# Reading a nanobody's interface with RecX, one mutant at a time

The target is regulatory protein RecX from Actinomycetota, possibly a single domain of it: MEDGHSESRDGTRARSFVVNSLAARAQSVAEIEAKLVAREVPDHLIDEVVAEARRLGYLDDAELAGQLARGYRSRRYGRRRAAETLRRRRIASAEVETALEAAYSEAEESVLAAAALGTRPVTDPTERGRAVAFLVRRGFSARVAWEVVRART

The starting binder is a nanobody, numbered sequentially rather than by an antibody scheme: QVQLQESGGGLVAAGGSLRLSCAASGNVRSIRLMGWYRQAPGKERELVASILKSGATDYADSVKGRFTISRDNAKNTVYLAMASLKPEDTAVYYCAAGRPTRPFGPRYRESDFDYWGQGTQVTVSS

Predicted starting complex, target first:
């Protein structure tokens, strides 16, 4: 009953699942692993299928982190907000930091914060406080938020 | 089927440092998630930090910046480096390991951990 064909069929199903899942959406290694665990794929096959997908270029956490970080920058979110989201995607901290350093230069963060602030009023202390709070919630550092708000007053 | 052995607990002065270790044995290939929980007297057990095989980490807000989790996949060992210790960190610290099925989302829950250590006492004196 149980022979080498059982492992071969399990491997074929696992590979097909990964190819289909990644065709629908780019995912991290850890995200795909959790899905394979949930489908009760044997652990040695999980390791093999993930290693193959990485070798063939279907899985690349560094590329995914870079893509996501640039996406958050383009939507004028600060580094802290992008970092939180990348960590929720189960990307290792080193790859998150590399992607954030590439996407968020020090000069670019101030420019992004100014753009995110837009035409928000900053003429009195209450408005300035609200503007700083807004920028901090978008993930900019308090230092950058205050610098940007003060430059407008 | 998986055994977890903690070490490194003890008594330390406030502001001091400790490093906990937890070695896994048995069917270690099944382990994808490792972490540390703690329970202070009269309080509910809480997650301190977790780490996936890939190196992805999560931390409780109360320990961010002070504690660092790491793992050595070759030795199936997880570490918790604790710095700037406070009396509030006094608790029994439990190593835990599991096989989570959630690919994305909030912090792992106790139900994501299948195996637990016996615990090691950490006491921070003021």
């Amino acid at each position: 009953m149980e022979d080498g064909h059982s492992e071969s069929r399990d491997g074929t199903r696992a590979r097909s699942f990964v190819v289909n899942s990644l065709a629908a959406r780019a995912q991290s290694v850890a995200e795909i692993e959790a899905k394979l665990v949930a489908r009760e794929v044997p652990d040695h096959l999980i390791d093999e299928v993930v290693a193959e997908a990485r070798r063939l270029g279907y899985l690349d956490d560094a590329e995914l982190a870079g893509q996501l970080a640039r996406g958050y920058r383009s939507r004028r979110y600060g580094r802290r907000r992008a970092a939180e989201t990348l960590r929720r995607r189960r990307i290792a901290s080193a790859e998150v930091e590399t992607a954030l350093e590439a996407a968020y230069s020090e000069a670019e963060e101030s420019v992004l914060a100014a753009a995110a602030l837009g035409t928000r009023p900053v003429t009195d202390p209450t408005e300035r406080g609200r503007a700083v709070a807004f920028l901090v919630r978008r993930g900019f550092s308090a230092r950058v938020a205050w610098e940007v708000v003060r430059a407008r007053t | 089927q998986v055994q977890l052995q903690e070490s490194g607990g003890g008594l330390v002065a406030a502001g001091g440092s400790l490093r906990l270790s937890c070695a896994a044995s048995g069917n270690v290939r099944s382990i994808r998630l490792m972490g540390w929980y703690r329970q202070a007297p009269g309080k509910e057990r809480e997650l301190v930090a977790s780490i996936l095989k890939s190196g992805a980490t999560d931390y409780a807000d109360s320990v961010k910046g002070r504690f660092t989790i790491s793992r050595d996949n070759a030795k199936n060992t997880v570490y918790l480096a604790m710095a700037s210790l406070k009396p509030e960190d006094t608790a029994v610290y439990y190593c835990a390991a599991g096989r989570p099925t959630r690919p994305f989302g909030p912090r792992y829950r106790e139900s994501d951990f299948d195996y637990w250590g016996q615990g090691t006492q950490v006491t921070v004196s003021s």

All structures and binding effects here are computed predictions, not laboratory measurements.

## 1. R29K, L52I and G55S

Q: Do R29K, L52I and G55S together weaken the predicted interaction with the target?

A: Yes, severely, so the starting design remains the incumbent, the best so far. Its R29, in CDR1, forms a salt bridge with target D47 and rests against D43 and H44. In CDR2, L52 lies against target R90, while G55 grazes A92 and S93. The mutant cannot be placed reliably, and no single substitution can be blamed.

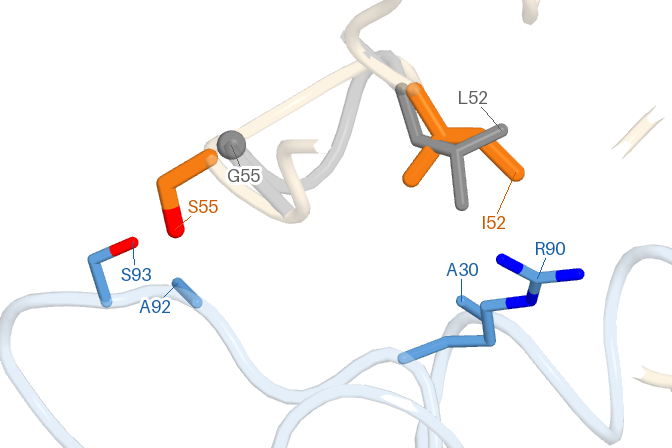
L52I and G55S overlaid on the incumbent's pose near target A30, R90, A92 and S93, with old side chains gray, new ones orange and target residues blue. Each close-up shows one of several predicted models, with close polar atoms joined by dashes; the text counts only contacts that most of the models share.

## 2. G105K

Q: Is G105K, in CDR3, expected to enhance or reduce affinity?

A: It is expected to reduce it. The incumbent's G105 hydrogen bonds through its backbone to target R90, whereas the mutant's pose is uncertain. Lysine may restrict the loop's shape or bring unwelcome positive charge near that arginine.

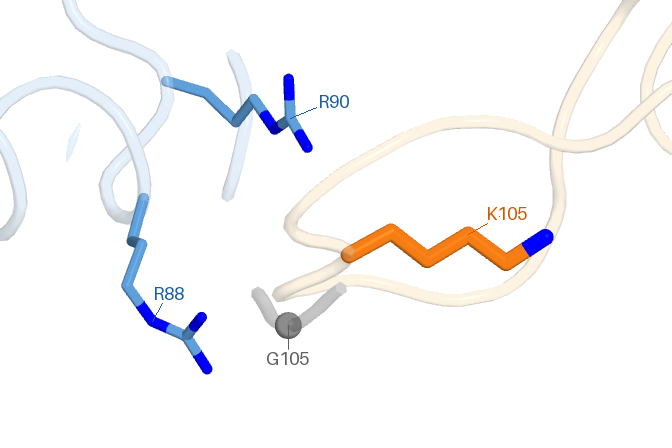
G105K with target R88 and R90.

## 3. S30K, R32Y and R99K

Q: What do S30K, R32Y and R99K do to predicted affinity?

A: They lower it sharply, leaving no dependable pose. In the incumbent, CDR1's R32 forms salt bridges with target E33, D43 and D47, hydrogen bonds to the D43 backbone and leans on I46. Binder S30 skims target D43, while R99, in CDR3, pairs with D43 and rests on V37. Tyrosine cannot replace R32's charge, making it a plausible but unproven culprit.

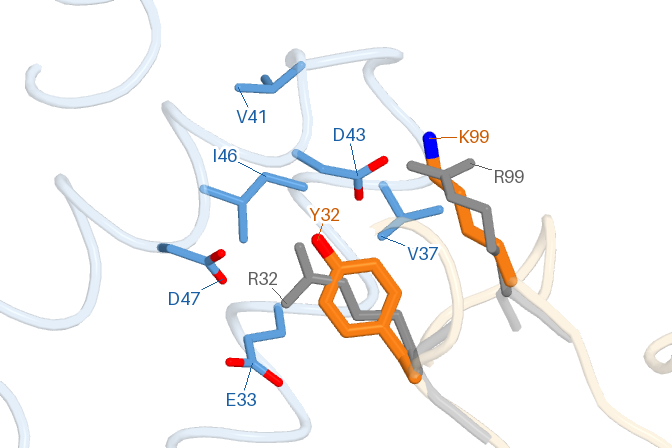
R32Y and R99K overlaid on the incumbent's pose near target E33, V37, D43, I46 and D47.

## 4. P100E

Q: Would you expect P100E, in CDR3, to destabilise the complex?

A: Yes, the complex is likely much less stable. Binder P100 only brushes target A34 and V37, and the mutant has no reliable placement, so contacts explain little. Proline may brace the loop, or glutamate may be unwelcome near the target's acidic residues.

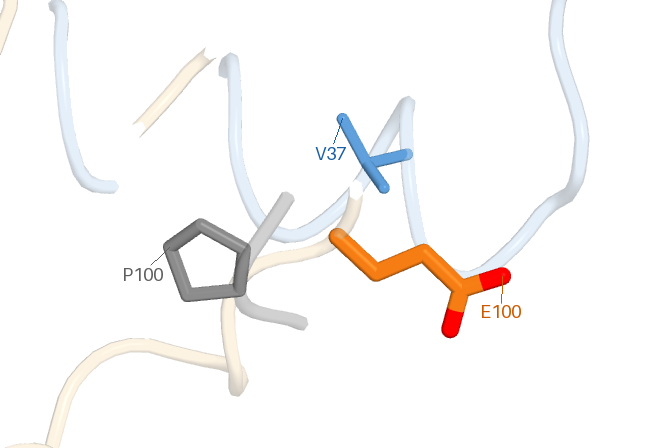
P100E overlaid on the incumbent's pose beside target V37.

## 5. K53E, S54M and R99G

Q: Do K53E, S54M and R99G weaken the modelled interaction?

A: Yes, greatly, and no convincing pose emerges. The incumbent's K53, in CDR2, pairs with target D47, and its R99 with D43. Binder S54 lightly touches target A30, R90 and A92. Reversing one positive charge and removing another probably suits this acidic patch poorly, though methionine's effect cannot be separated out.

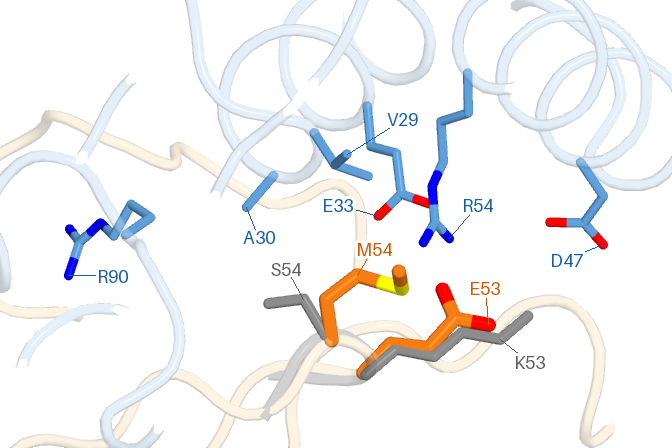
S54M and K53E overlaid on the incumbent's pose near target A30, E33, D47 and R90.

## 6. S54N

Q: Should S54N alone be affinity-enhancing or affinity-reducing?

A: It is expected to be enhancing, and this mutant becomes the incumbent. Where serine merely grazes target A30, R90 and A92, asparagine hydrogen bonds to the R90 backbone. A somewhat larger, still uncharged side chain may fit this spot more fully.

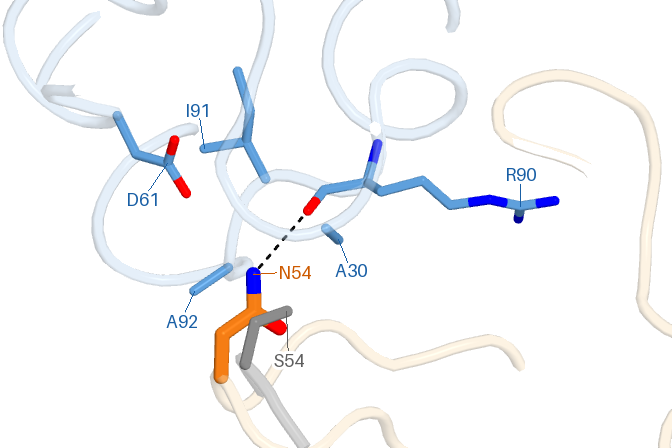
S54N with target A30, D61, R90, I91 and A92.

## 7. F104D

Q: What does F104D, in CDR3, do to computed affinity?

A: It raises it, so D104 joins N54 in the incumbent. Before the substitution, phenylalanine makes only glancing contact with target E31, R88, R89 and R90. Aspartate forms a salt bridge with target R25 and sits against E31, despite their like charges. These highly charged surroundings may prefer a polar side chain to an aromatic ring.

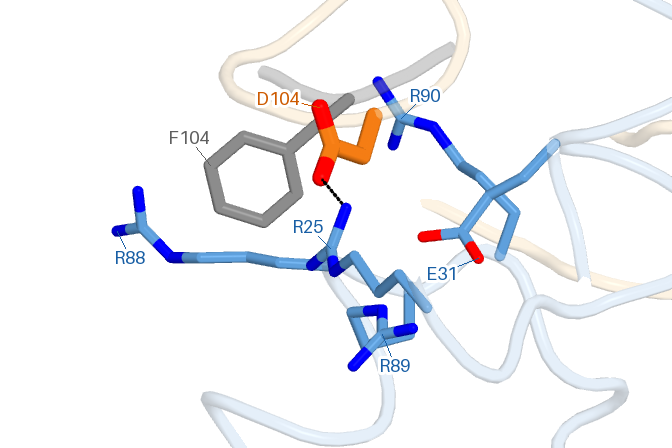
F104D with target R25, E31, R88, R89 and R90.

## 8. N54I

Q: Would you expect N54I to destabilise the complex?

A: No, stability likely stays about the same, and the incumbent keeps N54. Isoleucine gives up the hydrogen bond to the target's R90 backbone and lightly touches V29, A30, D61, R90 and A92. That bond therefore seems dispensable, perhaps because a neutral side chain of similar size fits as well.

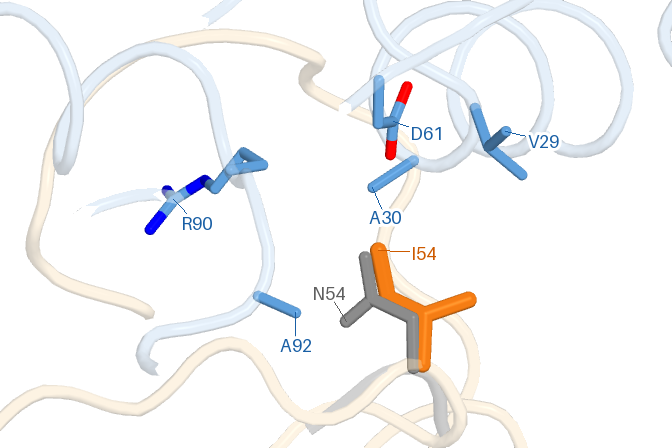
N54I with target V29, A30, D61, R90 and A92.

## 9. D104K

Q: Does D104K weaken the predicted interaction?

A: No, it is essentially unaffected, and D104 stays. The salt bridge to target R25 disappears, and lysine lies against E31 and R89, close to the like charges of R25 and R89. Since either charge serves, the earlier gain may owe more to replacing phenylalanine with something polar than to a particular ion pair.

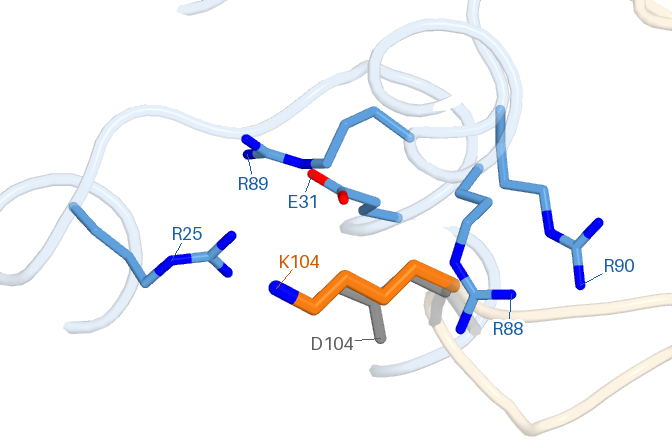
D104K with target R25, E31, R88, R89 and R90.

## 10. Y108F

Q: Is Y108F, in CDR3, expected to enhance or reduce affinity?

A: Neither is expected, so the incumbent stands. Tyrosine both lies against target R90 and hydrogen bonds to it. Phenylalanine keeps only the packing, while binder R102 gains a backbone hydrogen bond with R90. The hydroxyl appears optional, or its loss is offset.

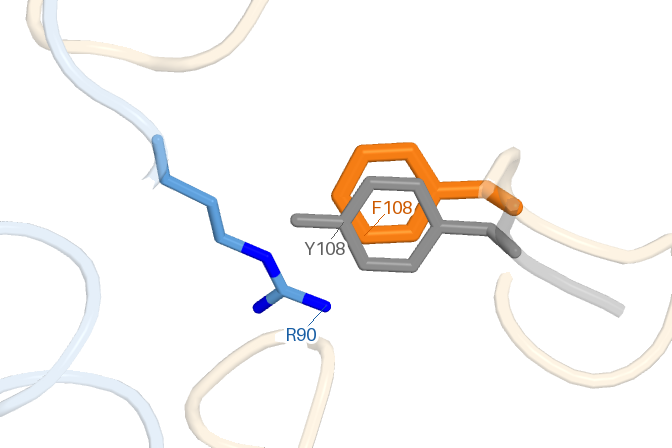
Y108F with target R90.

## 11. A56I

Q: What does A56I, in CDR2, do to predicted affinity?

A: It lowers it substantially. Alanine nestles against target R90, but isoleucine meets V29 instead. Elsewhere, binder R29 loses its contacts with target H44 and D47, and binder T57 loses its hydrogen bond to S93. Such scattered losses suggest that the branched side chain is too bulky here and displaces the nanobody.

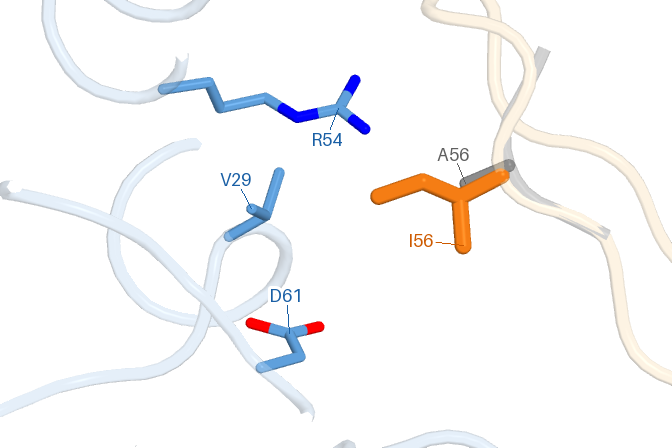
A56I with target V29, R54 and D61, the old binder overlaid on the new pose.

## 12. Y108W

Q: Would you expect Y108W to destabilise the complex?

A: No, its stability is likely little changed, and Y108 is retained. Like phenylalanine, tryptophan lies against target R90 without tyrosine's hydrogen bond. Aromatic rings pack well against arginine, which may be what matters here.

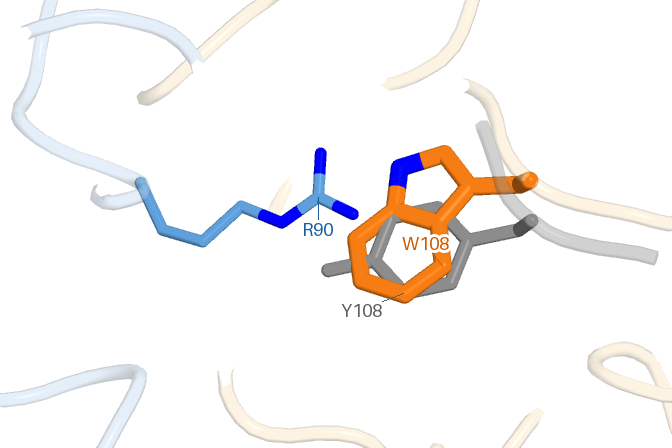
Y108W with target R90.

## 13. Y108R

Q: Does Y108R weaken the modelled interaction?

A: Yes, drastically, and the mutant has no trustworthy pose. In the incumbent's arrangement, this substitution would replace the ring beside target R90 with another positive charge. Lost aromatic packing and repulsion could both contribute.

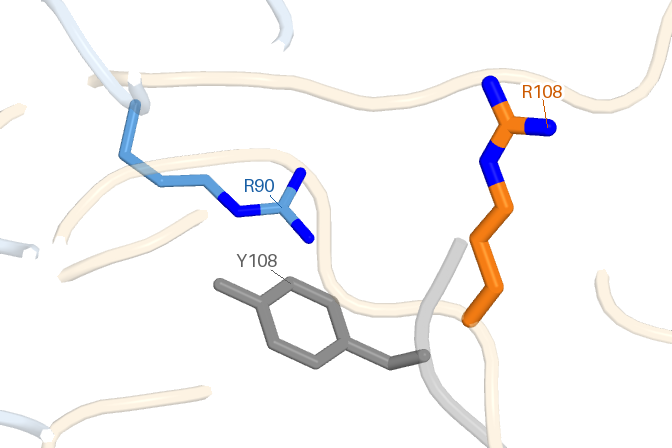
Y108R overlaid on the incumbent's pose beside target R90.

## 14. N54D

Q: Should N54D be affinity-enhancing or affinity-reducing?

A: It is expected to be strongly reducing, with no reliable pose. Aspartate resembles asparagine in shape but cannot donate a hydrogen bond to the target's R90 backbone. Isoleucine manages without that bond, so the likelier problem is negative charge near target D61 and backbone oxygens.

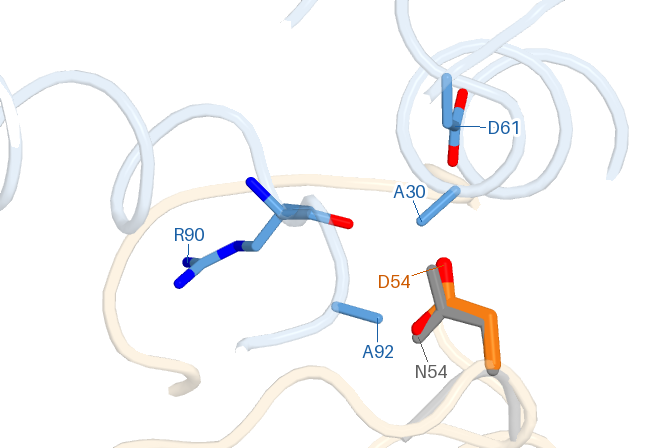
N54D overlaid on the incumbent's pose near target A30, D61, R90 and A92.

## 15. R99F

Q: What does R99F do to computed affinity?

A: It lowers it. Arginine pairs with target D43 and rests on V37, whereas phenylalanine loses the salt bridge and scarcely reaches V37. Binder S30 now contacts and hydrogen bonds to target D43, but binder R32 slips off I46. The position seems to favor a flexible, positive side chain.

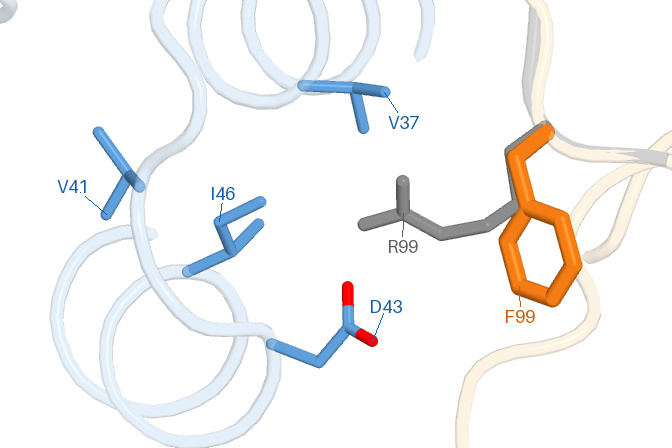
R99F with target V37, V41, D43 and I46.

## 16. R32K, A56D and R102F

Q: Would you expect R32K, A56D and R102F to destabilise the complex?

A: Yes, likely to a large degree, and the pose becomes uncertain. Lysine keeps binder R32's charge but may not reproduce its network with target E33, D43 and D47. Aspartate puts charge where binder A56 fits against target R90. Binder R102, in CDR3, only skims target A34 in the incumbent. Any of these substitutions could contribute.

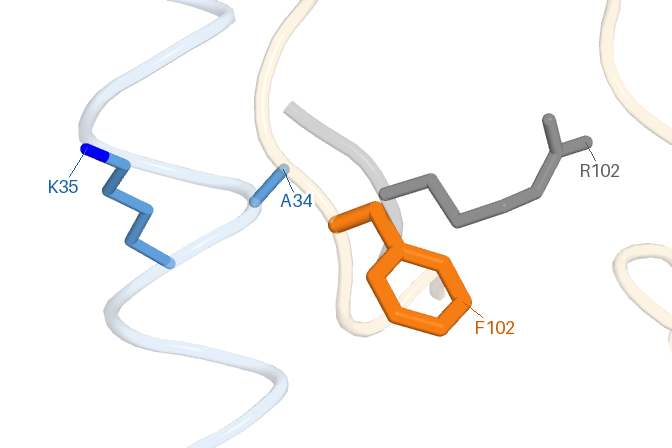
R102F overlaid on the incumbent's pose near target A34 and K35.

## 17. K53R, R99K and T101R

Q: Do K53R, R99K and T101R weaken the predicted interaction?

A: No, it tightens, and all three enter the incumbent. Binder K53 by now only grazes target D47, while the longer arginine forms a salt bridge with it. Binder K99 preserves the contacts with target V37 and D43. In CDR3, T101 rests on target V37 and A38, but R101 just brushes them and A34.

Binder R102 also gains a backbone hydrogen bond with target R90, and binder D104 is no longer close to target E31. The renewed D47 pairing may help, but no substitution is isolated. R99K's presence here suggests that it does not by itself explain the third mutant's loss.

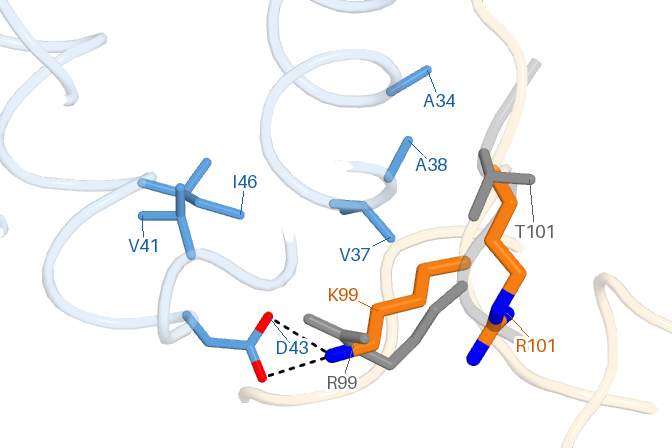
R99K and T101R with target A34, V37, A38, D43 and I46.

## 18. Y108F

Q: In this background, is Y108F expected to enhance or reduce affinity?

A: Again neither is expected, and the incumbent keeps tyrosine. Phenylalanine drops the hydrogen bond to target R90 but still lies against it. No offsetting contact appears this time, strengthening the inference that the ring matters more than the hydroxyl.

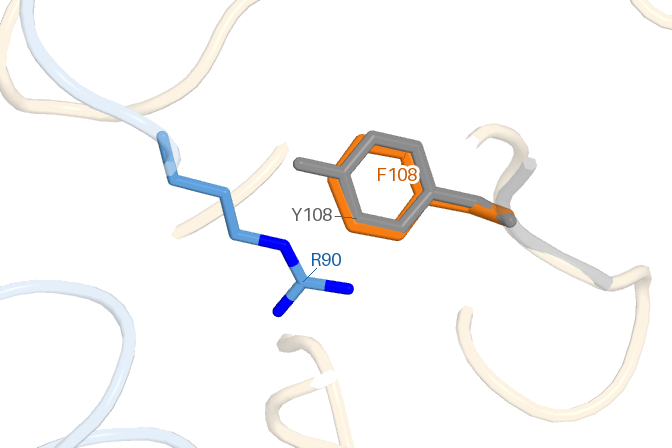
Y108F with target R90.

## The resulting design and what RecX favors

The best design is mutant 17, carrying K53R, S54N, R99K, T101R and F104D. It is predicted to bind far better than the starting nanobody, with a confidently modelled interface.

Its sequence is: QVQLQESGGGLVAAGGSLRLSCAASGNVRSIRLMGWYRQAPGKERELVASILRNGATDYADSVKGRFTISRDNAKNTVYLAMASLKPEDTAVYYCAAGKPRRPDGPRYRESDFDYWGQGTQVTVSS

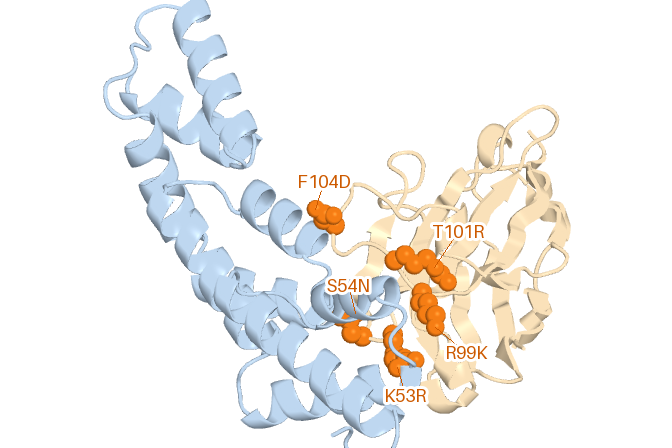
The whole final complex, with the target pale blue, the binder pale orange and side chains that differ from the start as orange spheres.

The predictions favor positive side chains facing the target's acidic helical patch. Binder R32 engages target E33, D43 and D47, binder R29 and R53 pair with D47, and binder K99 pairs with D43 while resting on V37. Either lysine or arginine serves at position 99. R29 and R32 are never changed alone, so their importance is inferred mainly from contacts. Binder P103 adds packing against target E31 and K35.

Around the target's R90 loop, the predictions favor close-fitting, uncharged side chains: an aromatic ring at binder position 108, a small alanine at 56, and asparagine or isoleucine at 54. Binder L52 also rests on R90, the backbone of binder R102 hydrogen bonds to it, and binder T57 hydrogen bonds to target S93. Binder position 104 accepts either aspartate or lysine.

On the binder, the predictions argue against negative charge at 54, extra bulk at 56, phenylalanine at 99 and arginine at 108. They also favor keeping P100 and G105, which may hold CDR3 in shape, over the charged replacements tried.